Substitutions in a nanobody directed at a molybdenum-pterin-binding protein

The target was a molybdenum-pterin-binding protein from the Terrabacteria group, and the sequence used may represent just one domain of it. The binding site was a surface of β-strands and adjoining loops, where small and hydrophobic side chains lay among charged ones. The binder was a nanobody (VHH). All structures and binding outcomes described here came from computation, and none was measured in the laboratory.

Target sequence: MKLSAGNQFAGTVAKVSEGAVNGIVSIDVNGTIVSSTISMSAIRELGLEPGKKAYAVVKATDVMVGRGEHLALSARTDNVREHHPEKI

Starting nanobody: QVQLQESGGGLVQAGGSLRLSCAASGRTSSIVYMGWFRQAPGKEREFVATILLVVGRPYYTDSVKGRFTISRDNAKNTVYLQMNSLKPDDTAVYYCAALDPPDGSVRLASMYDYWGQGTQVTVSS

Computed backbone of the complex, before any changes:
Amino acid sequence: MKLSAGNQFAGTVAKVSEGAVNGIVSIDVNGTIVSSTISMSAIRELGLEPGKKAYAVVKATDVMVGRGEHLALSARTDNVREHHPEKI
Amino acid sequence: QVQLQESGGGLVQAGGSLRLSCAASGRTSSIVYMGWFRQAPGKEREFVATILLVVGRPYYTDSVKGRFTISRDNAKNTVYLQMNSLKPDDTAVYYCAALDPPDGSVRLASMYDYWGQGTQVTVSS
Repeated sequence: MKLSAGNQFAGTVAKVSEGAVNGIVSIDVNGTIVSSTISMSAIRELGLEPGKKAYAVVKATDVMVGRGEHLALSARTDNVREHHPEKI
Repeated sequence: QVQLQESGGGLVQAGGSLRLSCAASGRTSSIVYMGWFRQAPGKEREFVATILLVVGRPYYTDSVKGRFTISRDNAKNTVYLQMNSLKPDDTAVYYCAALDPPDGSVRLASMYDYWGQGTQVTVSS
């Protein structure tokens, strides 16, 4: 599959957290987990399930750059916008 | 709601081997990584090895590559750490940890939600 310009990270689906309308797909990219919220219809259409290969695709303009604490803050920390583990 | 139970620690001579086990119980279906961290007296807890449970892909800290092997048995919700060619510098309390998936690096202790009580590994000269 080819996409327009952007960052494409090959990975493995670690988990699919299903909701009624949307699901959360967690992709392991070489020991870094990246999550995406997409529709359940897209999850089914793409055949996403744990263990499958998938890409995390991010537009270059959506990538933010931080130094030091920003990298630590983008993980599971209290220093970023509120993060609720129970969200789907 | 995940409980982790380590076993297999002990005293061993340098050059020897030990196998650690960690059994997970409770709501284990949410766990995507299980791994090992260690803490020597006066030092910070450090990453040793972790494994992506769904496909068995391991990651190691550099100092244990080639000597330690992490593996999993998903039917038993258990991971193992085979530690060969042990050195006195490997002496530490080894903690099993499990990660429910948020975003971030699986090498960071702060990413892990569940922890075992620790098992002592002592490597004598």

Residues are numbered sequentially along each chain, without an antibody numbering scheme. In the starting model, V32 of the nanobody's CDR1 rested against target A14 and K15, while its neighbour Y33 hydrogen-bonded to target D28 and lay against target I33. In CDR2, L52, V54 and V55 covered target T12, D28, P50 and G51, with R57 hydrogen-bonding to target T12 and Y59 to target D28 and G31. In CDR3, D100 formed a salt bridge with target K15, and the backbones of G104 and V106 paired with those of target I33 and G31. Each mutant was made from, and compared with, the best design so far, called the current lead.

Mutant 1. The substitutions Y33R in CDR1 and D103W in CDR3 were together predicted to weaken binding greatly. Binder Y33 had offered a hydroxyl to target D28 and a ring to target I33, and binder D103 had hydrogen-bonded to target S35. Arginine can pair with aspartate but lacks the tyrosine ring, while tryptophan is far bulkier than aspartate and cannot accept hydrogen bonds as it does. The mutant could not be placed reliably on the target, so its contacts were unknown, and either change could have been responsible.

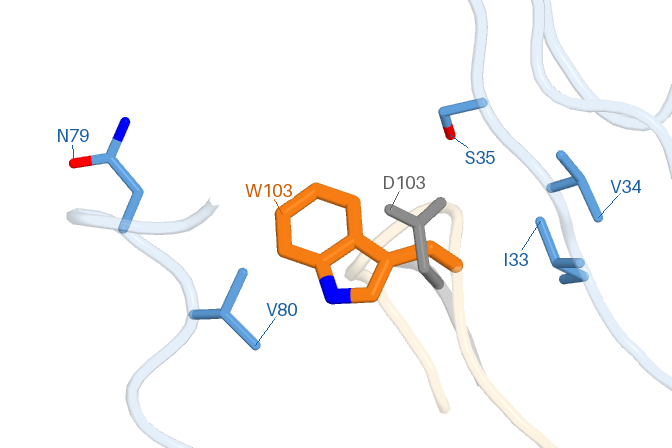
Close-up of D103W near target I33, V34 and S35, with the old side chain in gray, the new one in orange and target residues in blue. These views use one predicted model apiece and draw its polar contacts as dashes; the text goes by what most predictions agree on, which may be fewer bonds.

Mutant 2. Pairing Y33F with Y112E in CDR3 was predicted to weaken binding. Phenylalanine kept the ring of binder Y33 but removed the hydroxyl that had bonded to target D28. Binder Y112 had made no persistent contact with the target, and glutamate replaced its aromatic ring with a negative charge. No dependable model of the complex emerged. Loss of the hydrogen bond was a plausible cause, but it could not be separated from the change at position 112.

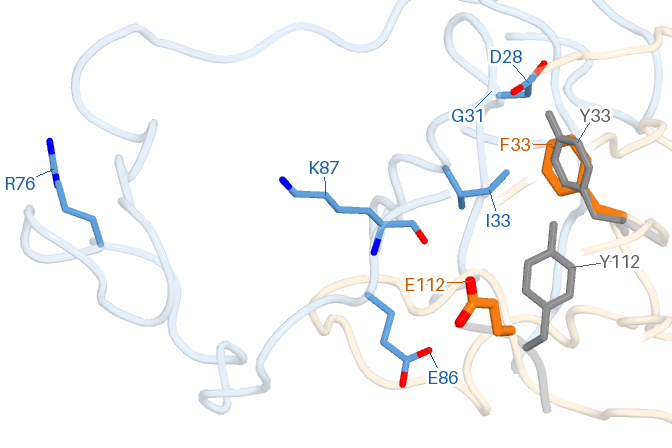
Close-up of Y33F and Y112E, with target D28, G31, I33, R76, E86 and K87.

Mutant 3. With Y33L and D103Y, the prediction was for weaker binding. Leucine was hydrophobic enough to suit target I33 but had no polar group for target D28, and tyrosine put a large ring where the binder's short carboxylate had met target S35. The binding orientation was again uncertain, leaving the share of each substitution unresolved. The starting design remained the current lead.

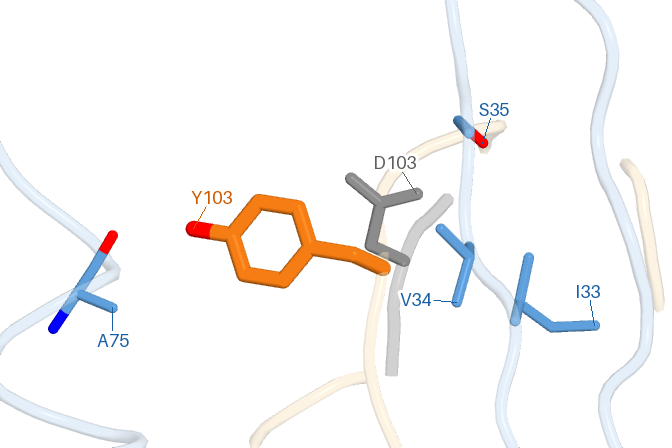
Close-up of D103Y, with target I33, V34, S35 and A75.

Mutant 4. The single substitution M111W in CDR3 was predicted to strengthen binding. Neither methionine nor tryptophan touched the target consistently, and the differences appeared elsewhere. Binder L52 gained contact with target A14, and the backbone of binder P102 gained a hydrogen bond to target S26, while binder D103 lost its bond to the side chain of target S35. The larger ring may have altered how CDR3 sat against the rest of the nanobody, although the contacts did not establish this. The mutant became the current lead.

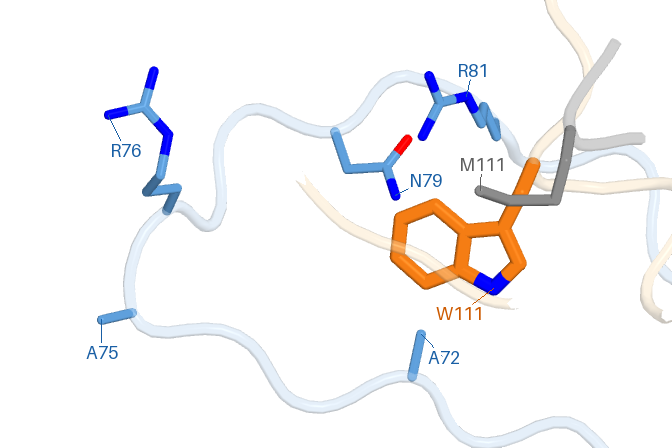
Close-up of M111W, with target A72, A75, R76, N79 and R81.

Mutant 5. Y112G was predicted to weaken binding severely. Binder position 112 had no lasting target contact before or after the substitution, yet the nanobody adopted a different orientation. Glycine removes the whole side chain and allows the backbone more freedom. A reasonable inference was that the tyrosine helped hold CDR3 in shape, supporting the interface from outside it.

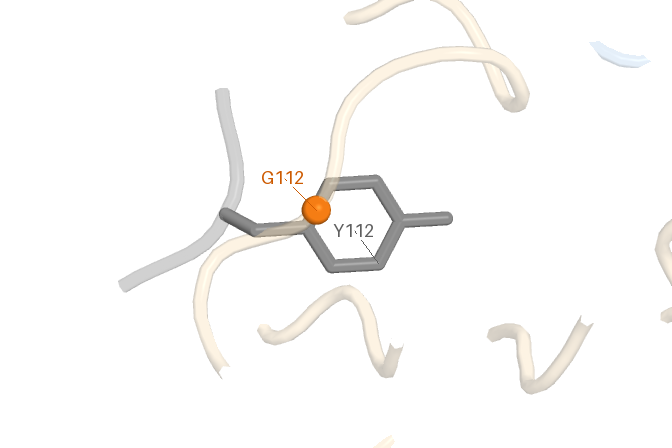
Close-up of Y112G, with no target residue near enough to be drawn.

Mutant 6. Two conservative substitutions, V32I in CDR1 and L52I in CDR2, were jointly predicted to weaken binding. Binder I32 lay against target A14 and K15, just as valine had. Binder L52 had spanned target T12, A14 and D28, whereas isoleucine reached only D28, and binder V55 also lost contact with target T12. Isoleucine branches closer to the backbone than leucine and may have fitted this patch less well. The lost contacts pointed toward position 52, though neither substitution was tested alone.

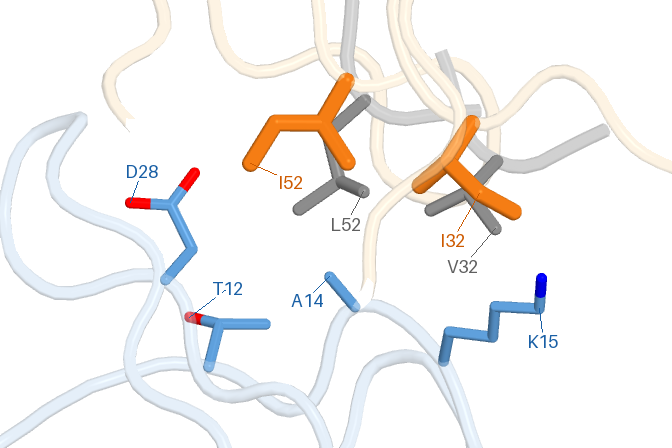
Close-up of L52I and V32I, with target T12, A14, K15 and D28.

Mutant 7. A large predicted weakening of binding followed from R107T in CDR3. Binder R107 had hydrogen-bonded to the backbone of target N30, and the much shorter threonine made no stable contact. Losses extended into CDR2, where L52, V55 and Y59 no longer rested against target A14, T12 and D28, respectively. Arginine's long reach to the target loop therefore seemed to help seat the neighbouring parts of the interface as well.

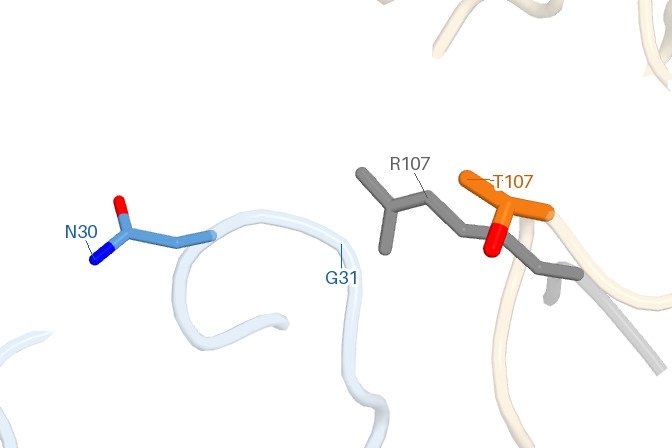
Close-up of R107T, with target N30 and G31.

Mutant 8. Y112T was predicted to weaken binding. Unlike the tyrosine, threonine grazed target R76, and as the nanobody shifted, its Y33 gained contact with target G31. However, binder L52 parted from target A14, binder P101 parted from target I33, and the backbone of binder P102 lost its hydrogen bond to target S26. As with glycine, the result suggested that a small side chain could not replace the support given by the aromatic ring.

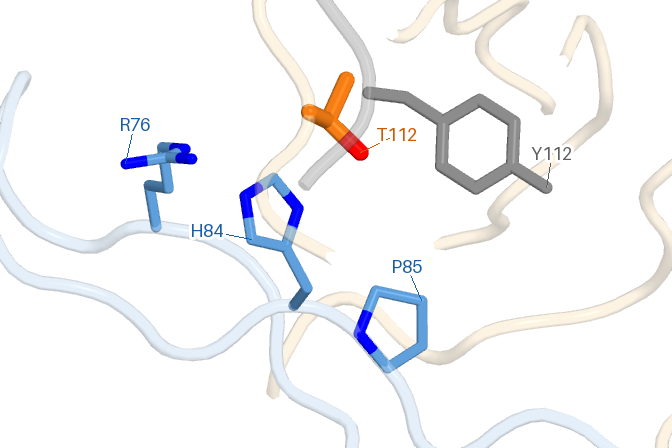
Close-up of Y112T, with target R76, H84 and P85.

Mutant 9. Combining L52S with L99Q in CDR3 was predicted to weaken binding sharply. Serine kept none of the contacts of binder L52 with target T12, A14 and D28, and glutamine gave up the faint contact of binder L99 with target I33. The nanobody moved, and its V32, Y33 and V54 no longer lay against target A14, D28 and G51, respectively. Both substitutions exchanged a hydrophobic side chain for a polar one, which probably reduced the nonpolar fit, but their effects could not be separated.

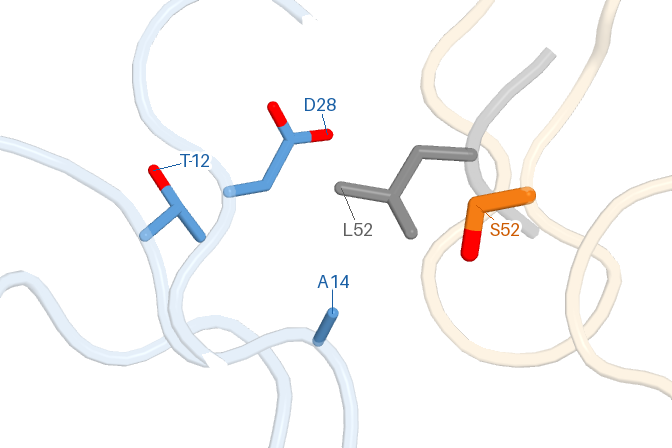
Close-up of L52S, with target T12, A14 and D28.

Mutant 10. For Y33M with Y59T in CDR2, binding was predicted to weaken greatly. Both binder tyrosines had hydrogen-bonded to target D28, and Y59 had also covered target N30 and G31 while bonding to the G31 backbone. Methionine has no hydroxyl, and that of threonine sits much closer to the main chain. The complex could not be modelled with confidence. Removing both aromatic partners of target D28 was a likely explanation, although their individual importance remained unknown.

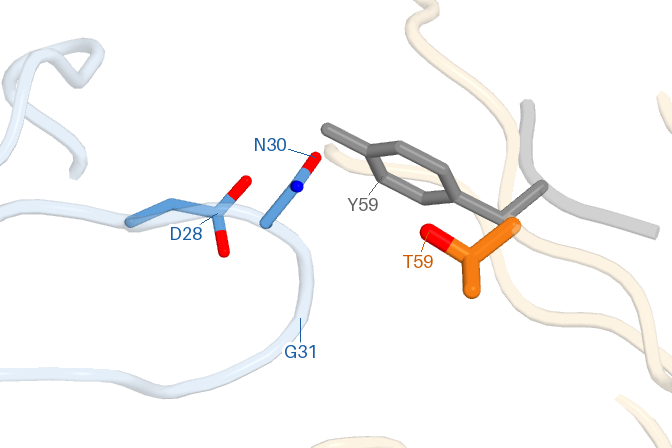
Close-up of Y59T, with target D28, N30 and G31.

Mutant 11. D100N and S105H, both in CDR3, were together predicted to strengthen binding. The salt bridge from binder D100 to target K15 became a hydrogen bond from the neutral asparagine. Binder S105 had only brushed target G31, whereas histidine settled against target T32, and the nanobody shifted somewhat. The ring may have supplied useful contact area, but the gain belonged to the pair. In this combination the salt bridge was dispensable, and both substitutions entered the current lead.

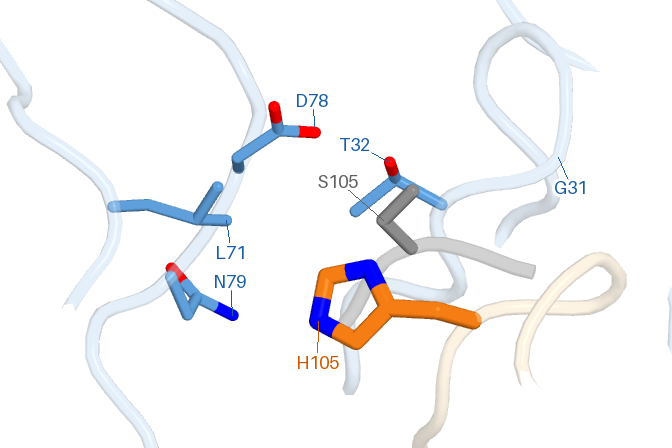
Close-up of S105H, with target G31, T32, L71, D78 and N79.

Mutant 12. Introducing L52K and G104K was predicted to weaken binding drastically. The first put a charge where binder L52 had covered target T12, A14 and D28. The second added a long side chain to binder G104, whose backbone had hydrogen-bonded to that of target I33. No reliable arrangement of the complex was found. Lysine may have disturbed the nonpolar fit at the first position, crowded the close backbone approach at the second, or done both.

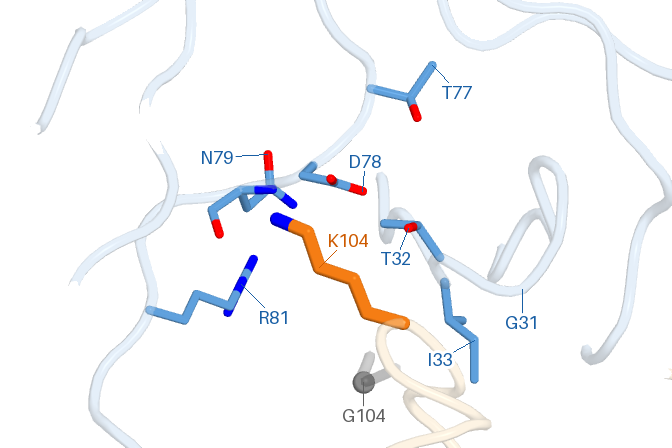
Close-up of G104K, with the mutant laid onto the earlier design's pose and target G31, T32, I33, T77, D78, N79 and R81 drawn.

Mutant 13. On its own, V54S in CDR2 was predicted to weaken binding. Binder V54 had nestled against target P50 and G51, which serine only skimmed. Binder L52 also lost contact with target T12 and D28, and binder Y33 no longer lay against target D28. Proline and glycine present a shallow surface with no polar side chain, so the methyl groups of valine probably suited it better than a hydroxyl and helped steady nearby contacts.

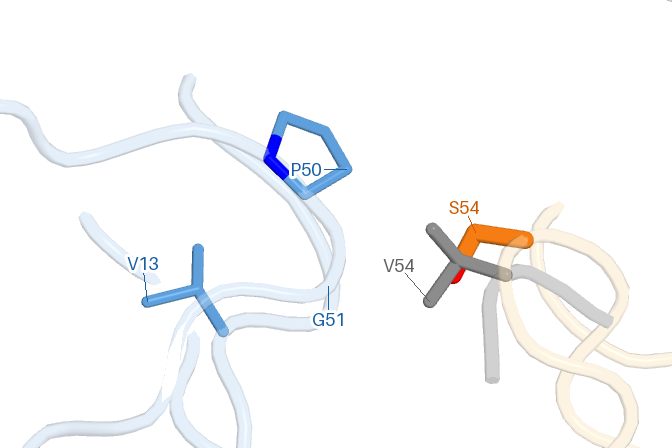
Close-up of V54S, with target V13, P50 and G51.

Mutant 14. S110R in CDR3 left predicted binding essentially unchanged. Neither serine nor arginine engaged the target persistently, although the nanobody shifted. This binder position apparently had room for a long, charged side chain but offered it no useful partner. The current lead kept its serine.

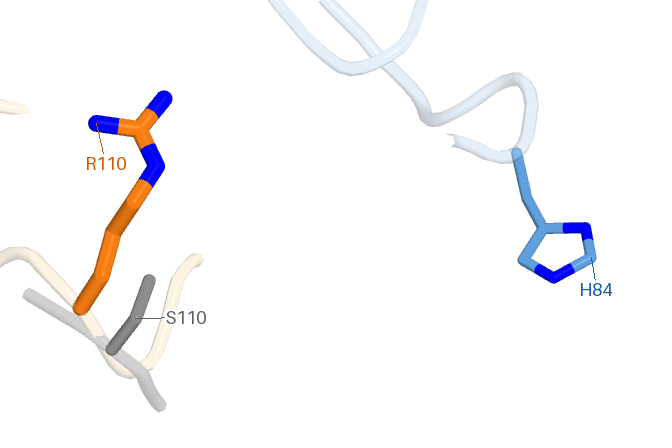
Close-up of S110R, with target H84.

Mutant 15. The reversion W111M was predicted to make little difference to binding. Tryptophan had made no regular target contact, and methionine came only lightly against target R76. The nanobody shifted, and its Y33, L99 and P101 no longer rested against target D28, I33 and K15, respectively. These losses did not explain the level outcome. The earlier advantage of tryptophan may have depended on the sequence present before D100N and S105H. The current lead retained W111.

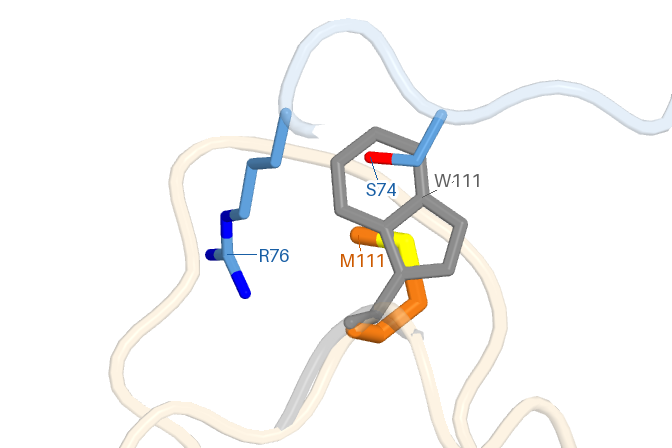
Close-up of W111M, with the old binder laid onto the new pose and target S74 and R76 drawn.

Mutant 16. P102I in CDR3 was predicted to strengthen binding. Isoleucine preserved the backbone hydrogen bond that binder P102 had made to target S26. The nanobody shifted, with its L99 no longer lying against target I33, nor its P101 against target K15 and S26. Replacing proline frees the backbone from a ring constraint and may have let the loop settle more favorably, but the contacts alone did not account for the gain. The substitution was carried forward.

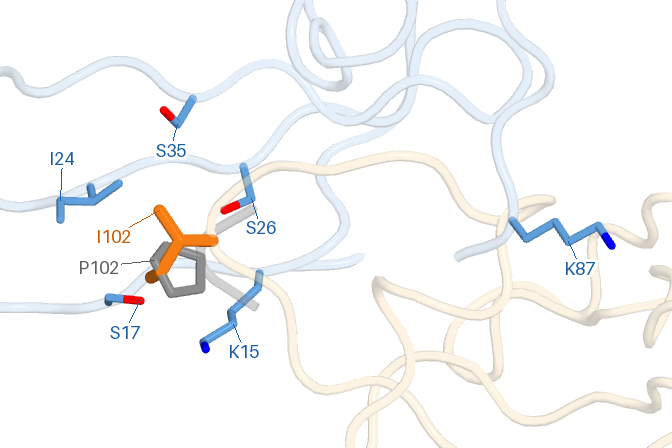
Close-up of P102I, with target K15, S17, I24, S26, S35 and K87.

Mutant 16 was the best design overall. It differed from the start by D100N, P102I, S105H and M111W, all in CDR3. It was predicted to bind much more strongly than the starting nanobody, and its interface was modelled with confidence.

Final nanobody: QVQLQESGGGLVQAGGSLRLSCAASGRTSSIVYMGWFRQAPGKEREFVATILLVVGRPYYTDSVKGRFTISRDNAKNTVYLQMNSLKPDDTAVYYCAALNPIDGHVRLASWYDYWGQGTQVTVSS

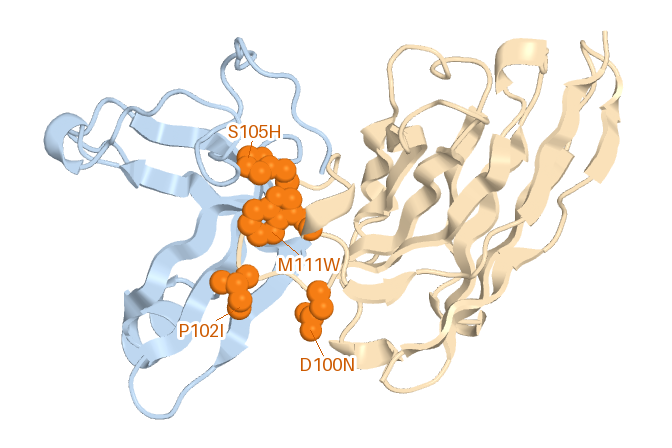
The whole final complex, with the target in pale blue, the binder in pale orange and the side chains that differ from the start as orange spheres.

Against this target, the predictions favored nonpolar cover for target T12, A14, P50 and G51, supplied by binder V32, L52, V54 and V55, with binder R57 hydrogen-bonding to target T12. They favored tyrosines at binder positions 33 and 59, whose rings and hydroxyls served the region around target D28, and a long hydrogen-bond donor, arginine, at binder position 107 to reach target N30. The best design also kept the backbones of its G104 and V106 paired with target I33 and G31. Asparagine at binder position 100, facing target K15, was favored jointly with histidine at 105, against target T32, and isoleucine was preferred to proline at binder position 102, beside target S26.

The predictions argued most directly against shortening binder R107, making V54 small and polar, or replacing Y112 with a small residue, even though that tyrosine lay outside the interface. Every mutant that changed binder Y33, L52, Y59, D103 or G104 also fared worse, but always with a second substitution present, so the case for keeping each was less certain. Binder positions 110 and 111 tolerated the alternatives tried in the later sequence background.